# A nanobody against a bacterial DUF29 domain-containing protein

The target is a DUF29 domain-containing protein from Bacteria.

Target sequence: MCGALSRTHDRKASMTEPSPYTQADRDRWRQLILAKGKEVADKLERVLNNKNVSLEEISLFKDDEPAETKEKRLRRFLDHLMARLRKVEDPRFGYDTERGAFLSVPELDEMPWIDVEP

Starting nanobody, numbered sequentially along the chain: QVQLQESGGGLVQAGGSLRLSCAASGQTGVVNAMGWFRQAPGKEREFVALISRSGSYTYYADSVQGRFTISRDNAETTVYLQMNSLKPEDTAVYYCAAGEFPWLIDAGYFDYWGQGTQVTVSS

Predicted complex (target, then binder):
Amino acid sequence: MCGALSRTHDRKASMTEPSPYTQADRDRWRQLILAKGKEVADKLERVLNNKNVSLEEISLFKDDEPAETKEKRLRRFLDHLMARLRKVEDPRFGYDTERGAFLSVPELDEMPWIDVEP
Amino acid sequence: QVQLQESGGGLVQAGGSLRLSCAASGQTGVVNAMGWFRQAPGKEREFVALISRSGSYTYYADSVQGRFTISRDNAETTVYLQMNSLKPEDTAVYYCAAGEFPWLIDAGYFDYWGQGTQVTVSS
């Protein structure tokens, strides 16, 4: 590549793949995570007031602690959502290390809090 | 609009106690969390404590855990911060804040702020 031929086009060739998401995507996911957090916080408040609460419809991250109370699970999930919100602008947000690729937009639209990054 | 008015600040000796109050007025139906932030001279504003609208869900900064207690009245319009075992490091302007999300502690999620009340802890 000589200097004149290597101007703008060669600079777009990347050794590192950039995040495929738009700011509109990130704004949408932020709102989805905020809405989920409101739902979970409402359930936690009901648990703290000794009301029955179903967790079946809430997609919680992997849970290997069989004796964990509903309160502890809901608090862990809220902490996870807070961490996701802090990361939503990170260029590596949505990168699935097991898959070796970024999740698709539809996958994140369904579950923007999915735990795929380290 | 929501208006927040703090009161109860002042000068107190180290080891002493102080109780801050924050009264909310206006369209408070949009408020689901109220809390306190503080700012010492030359430092950034930091989270202190928050409480949900019902009062059952609270959050505390590590630096105040066990010493400060946030509470609210039954009408859900006034929030209190009971500050015990005060240290000179607690000296700051204390700001009441209100927002929509009772599980978030970053200042950017609080839409309404009081003008602040000075707390000074002497050694």
């Amino acid at each position: 590549m000589c200097g004149a031929l290597s101007r703008t086009h060669d600079r777009k060739a990347s050794m590192t793949e950039p995040s495929p998401y738009t700011q509109a995507d990130r704004d949408r996911w932020r709102q989805l995570i905020l809405a989920k957090g409101k739902e979970v916080a409402d359930k936690l408040e009901r648990v703290l007031n000794n009301k029955n609460v179903s967790l079946e419809e809430i997609s919680l991250f992997k849970d290997d602690e069989p004796a964990e109370t509903k309160e502890k699970r809901l608090r862990r999930f809220l902490d996870h959502l807070m961490a996701r919100l802090r990361k939503v602008e990170d260029p590596r947000f949505g990168y699935d290390t097991e898959r070796g690729a970024f999740l698709s937009v539809p996958e994140l639209d369904e579950m923007p809090w999915i735990d795929v990054e380290p | 609009q929501v208006q927040l008015q703090e009161s109860g600040g002042g000068l107190v000796q180290a080891g002493g106690s102080l109780r801050l109050s924050c009264a909310a007025s206006g369209q408070t139906g949009v408020v689901n969390a109220m809390g306190w932030f503080r700012q010492a001279p030359g430092k950034e504003r930091e989270f202190v404590a928050l409480i949900s609208r019902s009062g059952s869900y609270t959050y505390y900064a590590d630096s105040v855990q066990g010493r400060f207690t946030i509470s609210r009245d039954n009408a859900e319009t006034t929030v209190y911060l009971q500050m015990n075992s005060l240290k000179p490091e607690d000296t700051a302007v204390y700001y009441c804040a209100a927002g929509e999300f009772p599980w978030l502690i970053d200042a950017g999620y609080f839409d309404y702020w009081g003008q602040g009340t000075q707390v000074t802890v002497s050694s």

Every structure and every binding outcome below is computed, the outcomes being scores read from predicted complexes; none is a laboratory measurement.

## CDR2 facing E45, CDR3 facing M82

The first variant changes S to D at position 54, Y to E at position 57 and I to L at position 105. In the starting design, S54 hydrogen-bonds to the target's E45, Y57 rests against the target's L44 and R75, and I105 covers its M82. The variant is predicted to bind much more weakly, so the start remains the best design so far. The prediction settles on no reliable pose, so new contacts cannot be read. A likely factor is the negative charge that D54 brings towards E45, which is also negative.

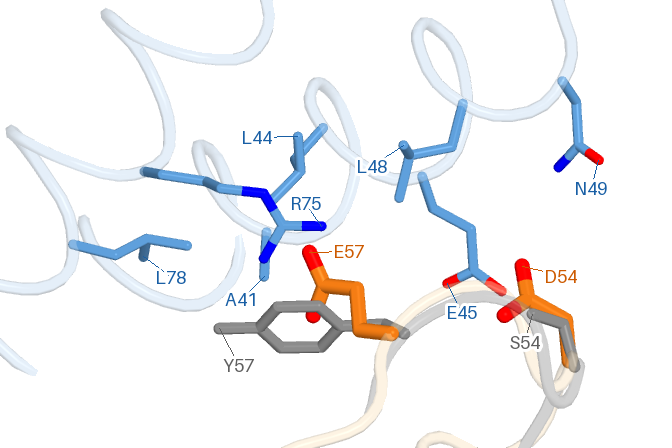
Changes Y57E and S54D, with the old side chains in gray, the new ones in orange and target residues including L44, E45 and R75 in blue; the variant is laid onto the earlier design's pose. The close-ups each come from a single predicted structure, whose polar contacts are dashed; the text follows the consensus of the predictions, so the two can differ.

The next variant changes S to D at position 54, S to E at position 56 and L to E at position 104. Both serines hydrogen-bond to the target's E45, while L104 sits against its M82 and L85. The calculation strongly disfavors this set, again without a dependable pose. Two acids near E45 and a charge in place of a greasy leucine probably all count against it, but their shares cannot be separated.

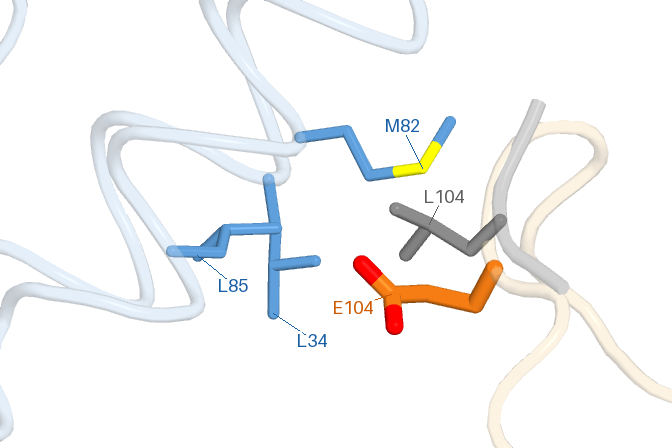
Change L104E, with the target's L34, M82 and L85, laid onto the earlier design's pose.

## CDR1 and the tip of CDR3

This variant changes G to S at position 29 and A to G at position 33, both in CDR1, and P to N at position 102 in CDR3. None of the three original residues has a steady contact with the target. The variant is predicted to bind more tightly, and all three changes are carried forward. N102 now lightly meets the target's A41, D42 and E45, and Y57 also reaches L78. Against that, S56 loses its hydrogen bond to E45 and L104 its contact with M82. The contacts do not clearly explain the gain, though polar N102 may suit the acidic D42 and E45.

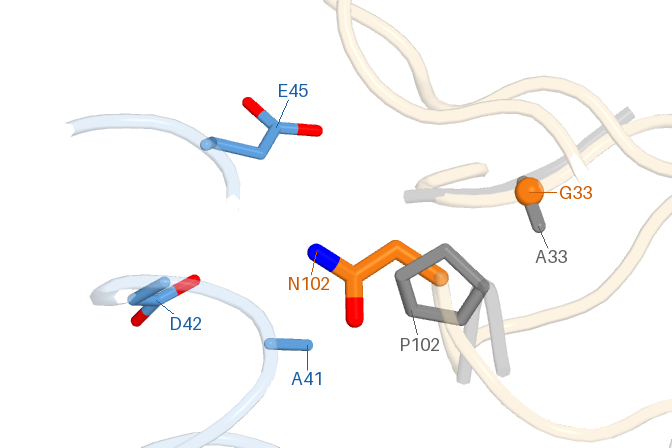
Changes P102N and A33G, with the target's A41, D42 and E45.

## CDR3 against L85 and R86

Here S becomes H at position 54 and L becomes R at position 104. In the best design so far, S54 hydrogen-bonds to the target's E45 and L104 rests on its L85. The pair is predicted to diminish binding severely, and no trustworthy pose emerges. One plausible reason is that R104 puts a charge where leucine met a greasy side chain; the effect of H54 is not isolated.

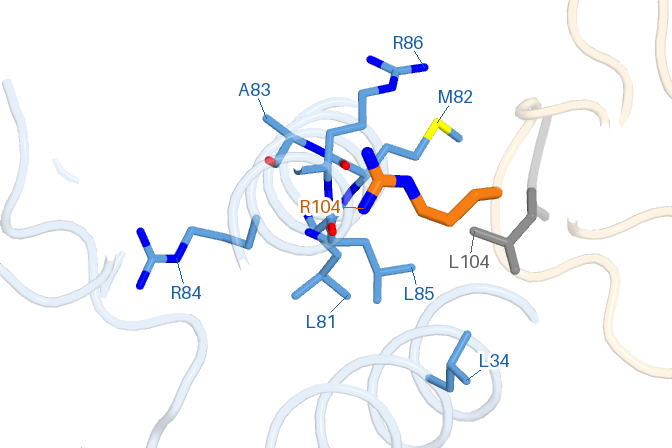
Change L104R, with target residues including L34, M82, L85 and R86, laid onto the earlier design's pose.

Another variant changes I to W at position 105, D to A at position 106 and Y to W at position 109. I105 covers the target's M82, D106 forms a salt bridge with its R86, and Y109 makes only light contact with R30, L34 and L85. Predicted binding is far weaker, and the pose is unreliable. Alanine cannot pair with the charge on R86, which probably contributes, as may the bulk of two added tryptophans.

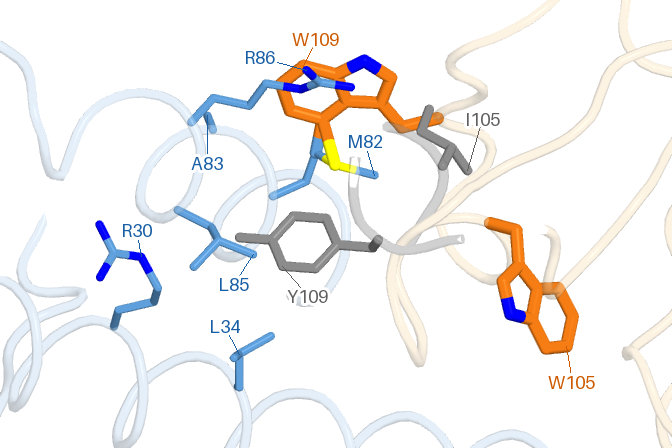
Changes I105W and Y109W, with target residues including L34, M82, L85 and R86.

The next variant changes S to E at position 54 and D to N at position 106, altering the hydrogen bond to the target's E45 and the salt bridge to its R86. It, too, is predicted to bind much more weakly. E54 now lies close to E45, like charge facing like, and N106 has no lasting contact. S56 regains a hydrogen bond to E45, but L104 leaves L85. Repulsion at E45 and the lost salt bridge both fit the drop, and neither is isolated.

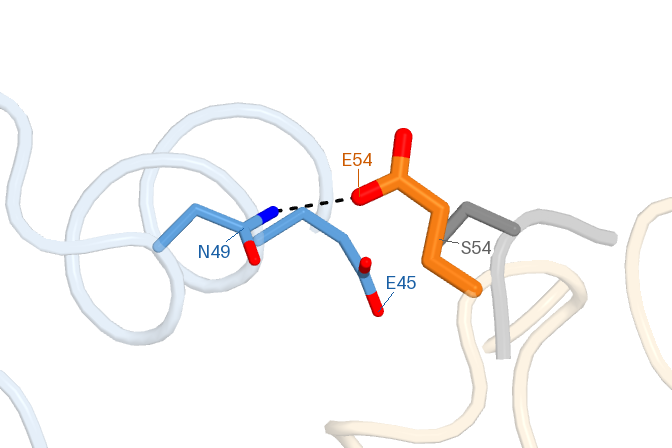
Change S54E, with the target's E45 and N49.

T to S at position 58, L to Y at position 104 and Y to L at position 109 come together next. T58 hydrogen-bonds through its backbone to the target's R75, L104 rests on L85, and Y109 lightly meets R30, L34 and L85. The calculation disfavors the set by a large margin. S58 keeps the backbone bond, while Y104 and L109 both sit against L34. W103 gains a side-chain hydrogen bond to the backbone of L34 but, like position 104, no longer covers L85. That lost greasy contact is a likely reason.

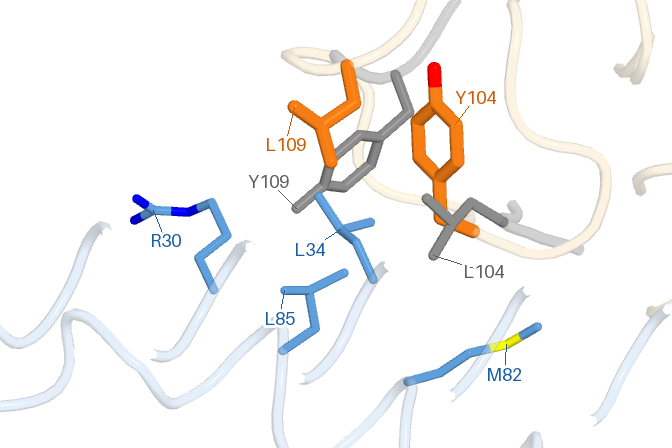
Changes L104Y and Y109L, with the target's R30, L34, M82 and L85.

## The middle of CDR2 against L44 and L48

This variant changes S to L at position 56 and Y to I at position 57. S56 touches the target's E45 and hydrogen-bonds to its N49; Y57 lies against L44, E45, R75 and L78. Together the changes are predicted to boost binding, and both are carried forward. L56 now covers L48 and N49, and I57 keeps L44 and E45, although Y59 loses its hydrogen bond to D79. Greasy L56 meeting greasy L48 probably helps, but the two changes are not tested apart.

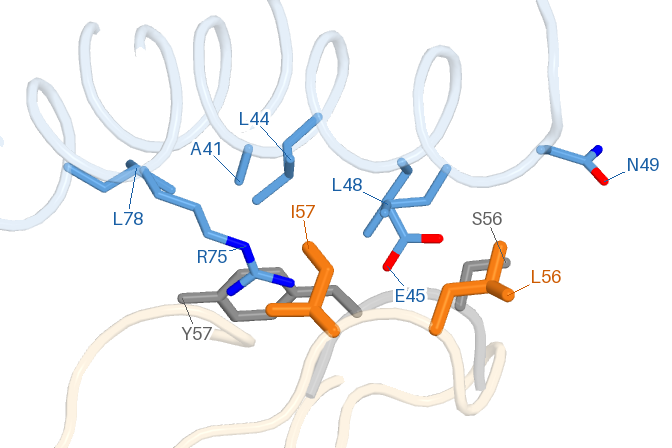
Changes Y57I and S56L, with target residues including L44, E45, L48 and N49.

## W103 and D106, with CDR2

S to R at position 54 is now paired with W to Y at position 103. S54 hydrogen-bonds to the target's E45, and W103 fills a broad greasy surface formed by L34, G37, A41, L78, L81, M82 and L85. Predicted binding falls sharply. R54 makes only slight contact with E45 and N49, despite its opposite charge to E45. Y103 hydrogen-bonds to the backbone of L34 but covers only G37, A41 and L78. The smaller ring probably leaves too much of the surface uncovered.

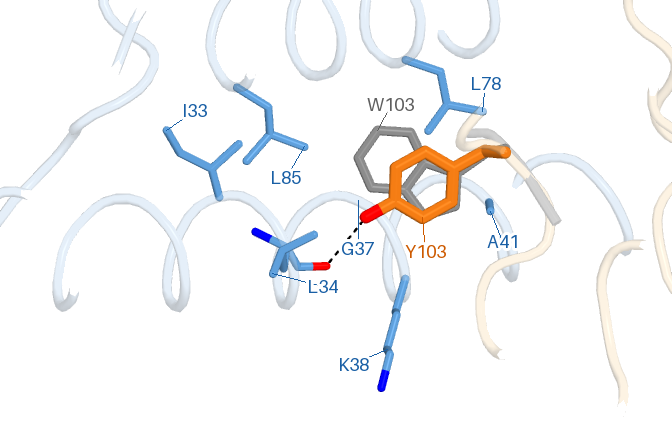
Change W103Y, with target residues including L34, G37, A41, L78 and L85.

In another variant, L becomes Y at position 56 and D becomes N at position 106. L56 covers the target's L48 and N49, and D106 holds the salt bridge to R86. The variant is predicted to bind more weakly, by a plain margin. Y56 keeps both contacts and adds a hydrogen bond to N49, whereas N106 has no steady partner. The missing salt bridge is therefore the likelier cause, though the variant does not prove it.

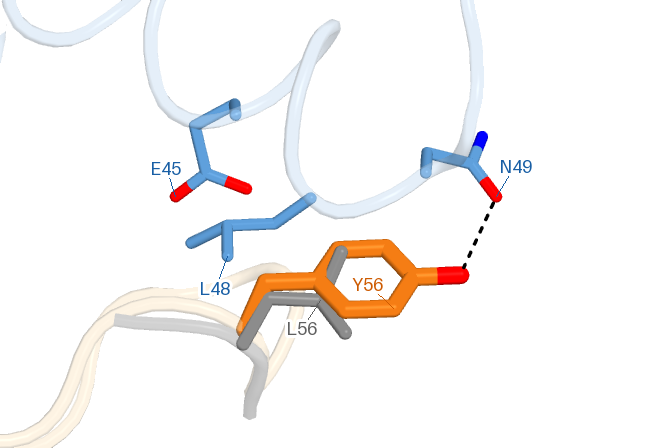
Change L56Y, with the target's E45, L48 and N49.

## Aromatic side chains in CDR2 and CDR3

This variant changes S to G at position 54, G to S at position 99 and F to Y at position 101. S54 hydrogen-bonds to the target's E45, G99 has no steady contact, and F101 rests on L34. Predicted binding is about the same, and the best design so far stands. G54 only grazes E45, S99 remains without a steady contact, and Y101 stays on L34. Keeping an aromatic ring there probably preserves that contact.

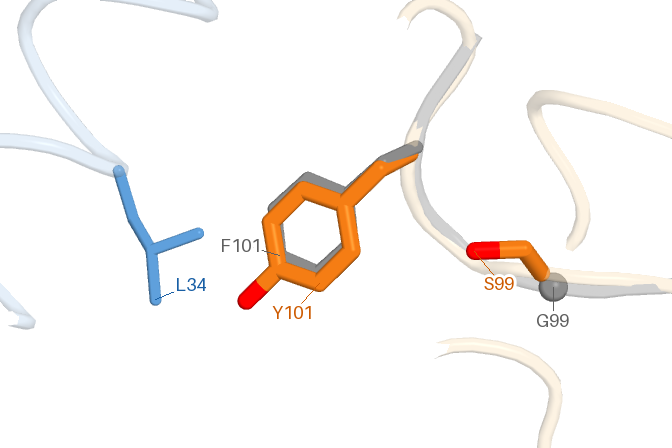
Changes F101Y and G99S, with the target's L34.

W to Y at position 103 returns, now with Y to I at position 109. W103 covers the same broad surface from L34 to L85, and Y109 touches the target's R30, L34 and L85 lightly. The calculation heavily disfavors the pair, and its pose cannot be trusted. The smaller ring at position 103 is again a plausible cause, though I109 may add to the loss.

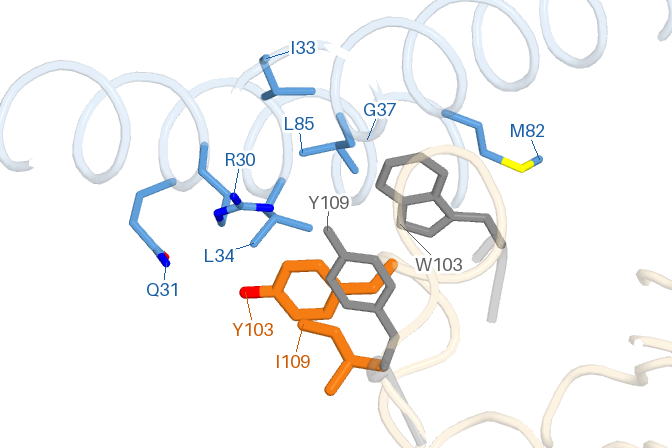
Changes W103Y and Y109I, with target residues including L34, G37, M82 and L85, laid onto the earlier design's pose.

Next, S becomes H at position 52, Y becomes I at position 59 and F becomes I at position 101. S52 hydrogen-bonds to the target's E45, Y59 sits on M82, and F101 on L34. This variant is predicted to bind much more weakly. H52 and I101 keep only faint contact with E45 and L34, and I59 has none that lasts. Losing two aromatic rings probably matters, but S52H clouds the comparison.

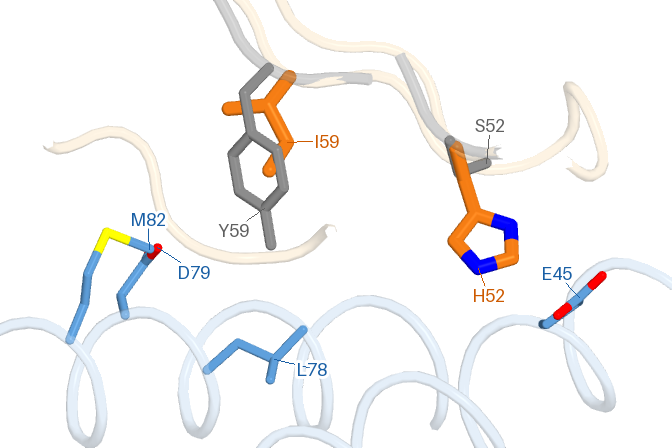
Changes Y59I and S52H, with the target's E45, L78, D79 and M82.

Y to E at position 59, D to I at position 106 and Y to W at position 109 form another set. They replace the ring on the target's M82, the salt bridge to R86 and the light contacts with R30, L34 and L85. Predicted binding drops greatly, with no reliable pose. I106 cannot pair with R86, and E59 offers M82 a charge instead of a ring; either could contribute.

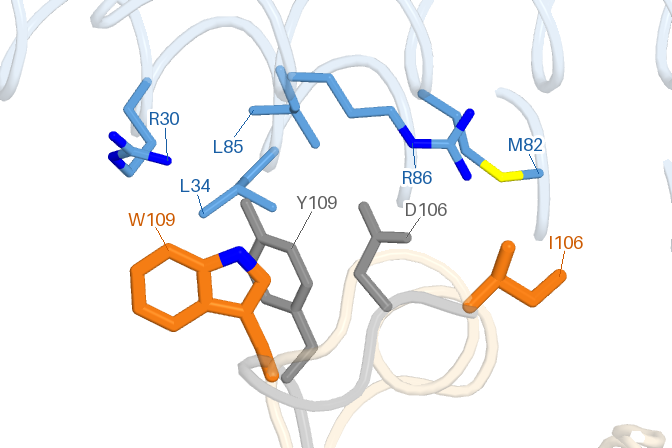
Changes Y109W and D106I, with target residues including L34, L85 and R86, laid onto the earlier design's pose.

The last variant changes V to G at position 30, which has no steady contact, and F to Y at position 101, which rests on the target's L34. It is predicted to bind about as tightly as before. G30 also lacks a steady contact, and Y101 keeps L34, consistent with either aromatic ring serving there.

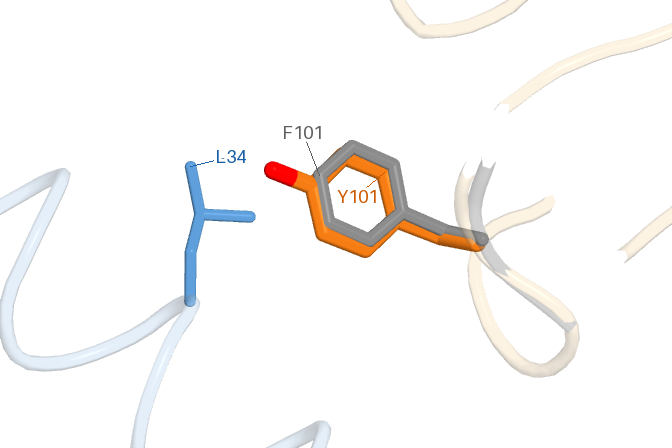
Change F101Y, with the target's L34.

The best design overall therefore carries G29S, A33G, S56L, Y57I and P102N, and is predicted to bind much more tightly than the start.

Final sequence: QVQLQESGGGLVQAGGSLRLSCAASGQTSVVNGMGWFRQAPGKEREFVALISRSGLITYYADSVQGRFTISRDNAETTVYLQMNSLKPEDTAVYYCAAGEFNWLIDAGYFDYWGQGTQVTVSS

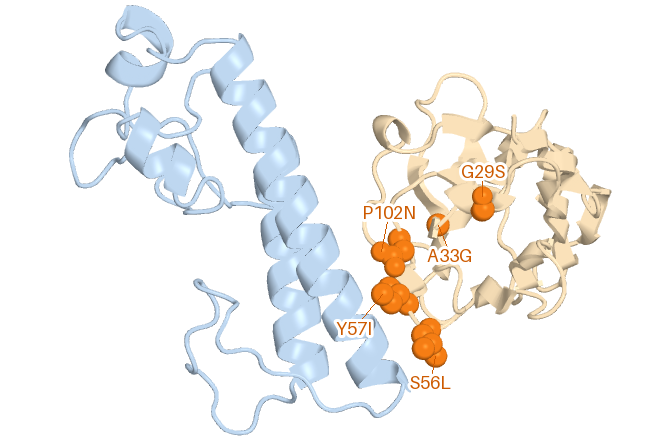
The whole final complex, with the target in pale blue, the binder in pale orange and the side chains that differ from the start as orange spheres.

## What this target wants from a binder

The predictions favor a greasy CDR3 core beside a charged contact. W103 fills the surface from L34 to L85, and both variants with tyrosine there fall far behind. L104 suits L85; glutamate, arginine and tyrosine all appear in losing sets. D106 pairs with R86, and every variant that removes its charge is predicted to bind more weakly, though always alongside other changes. At position 101, phenylalanine and tyrosine serve about equally, while isoleucine appears in a losing set.

In CDR2, leucine at position 56 and isoleucine at position 57 are favored as a pair against L48 and L44. An aromatic residue at position 59 seems to suit M82. Near E45, position 54 favors something small: serine and glycine fare alike, whereas aspartate, glutamate, histidine and arginine occur only in losing combinations. Above all, the predictions advise against adding acids near E45, putting charge into the greasy CDR3 contact or giving up the salt bridge to R86.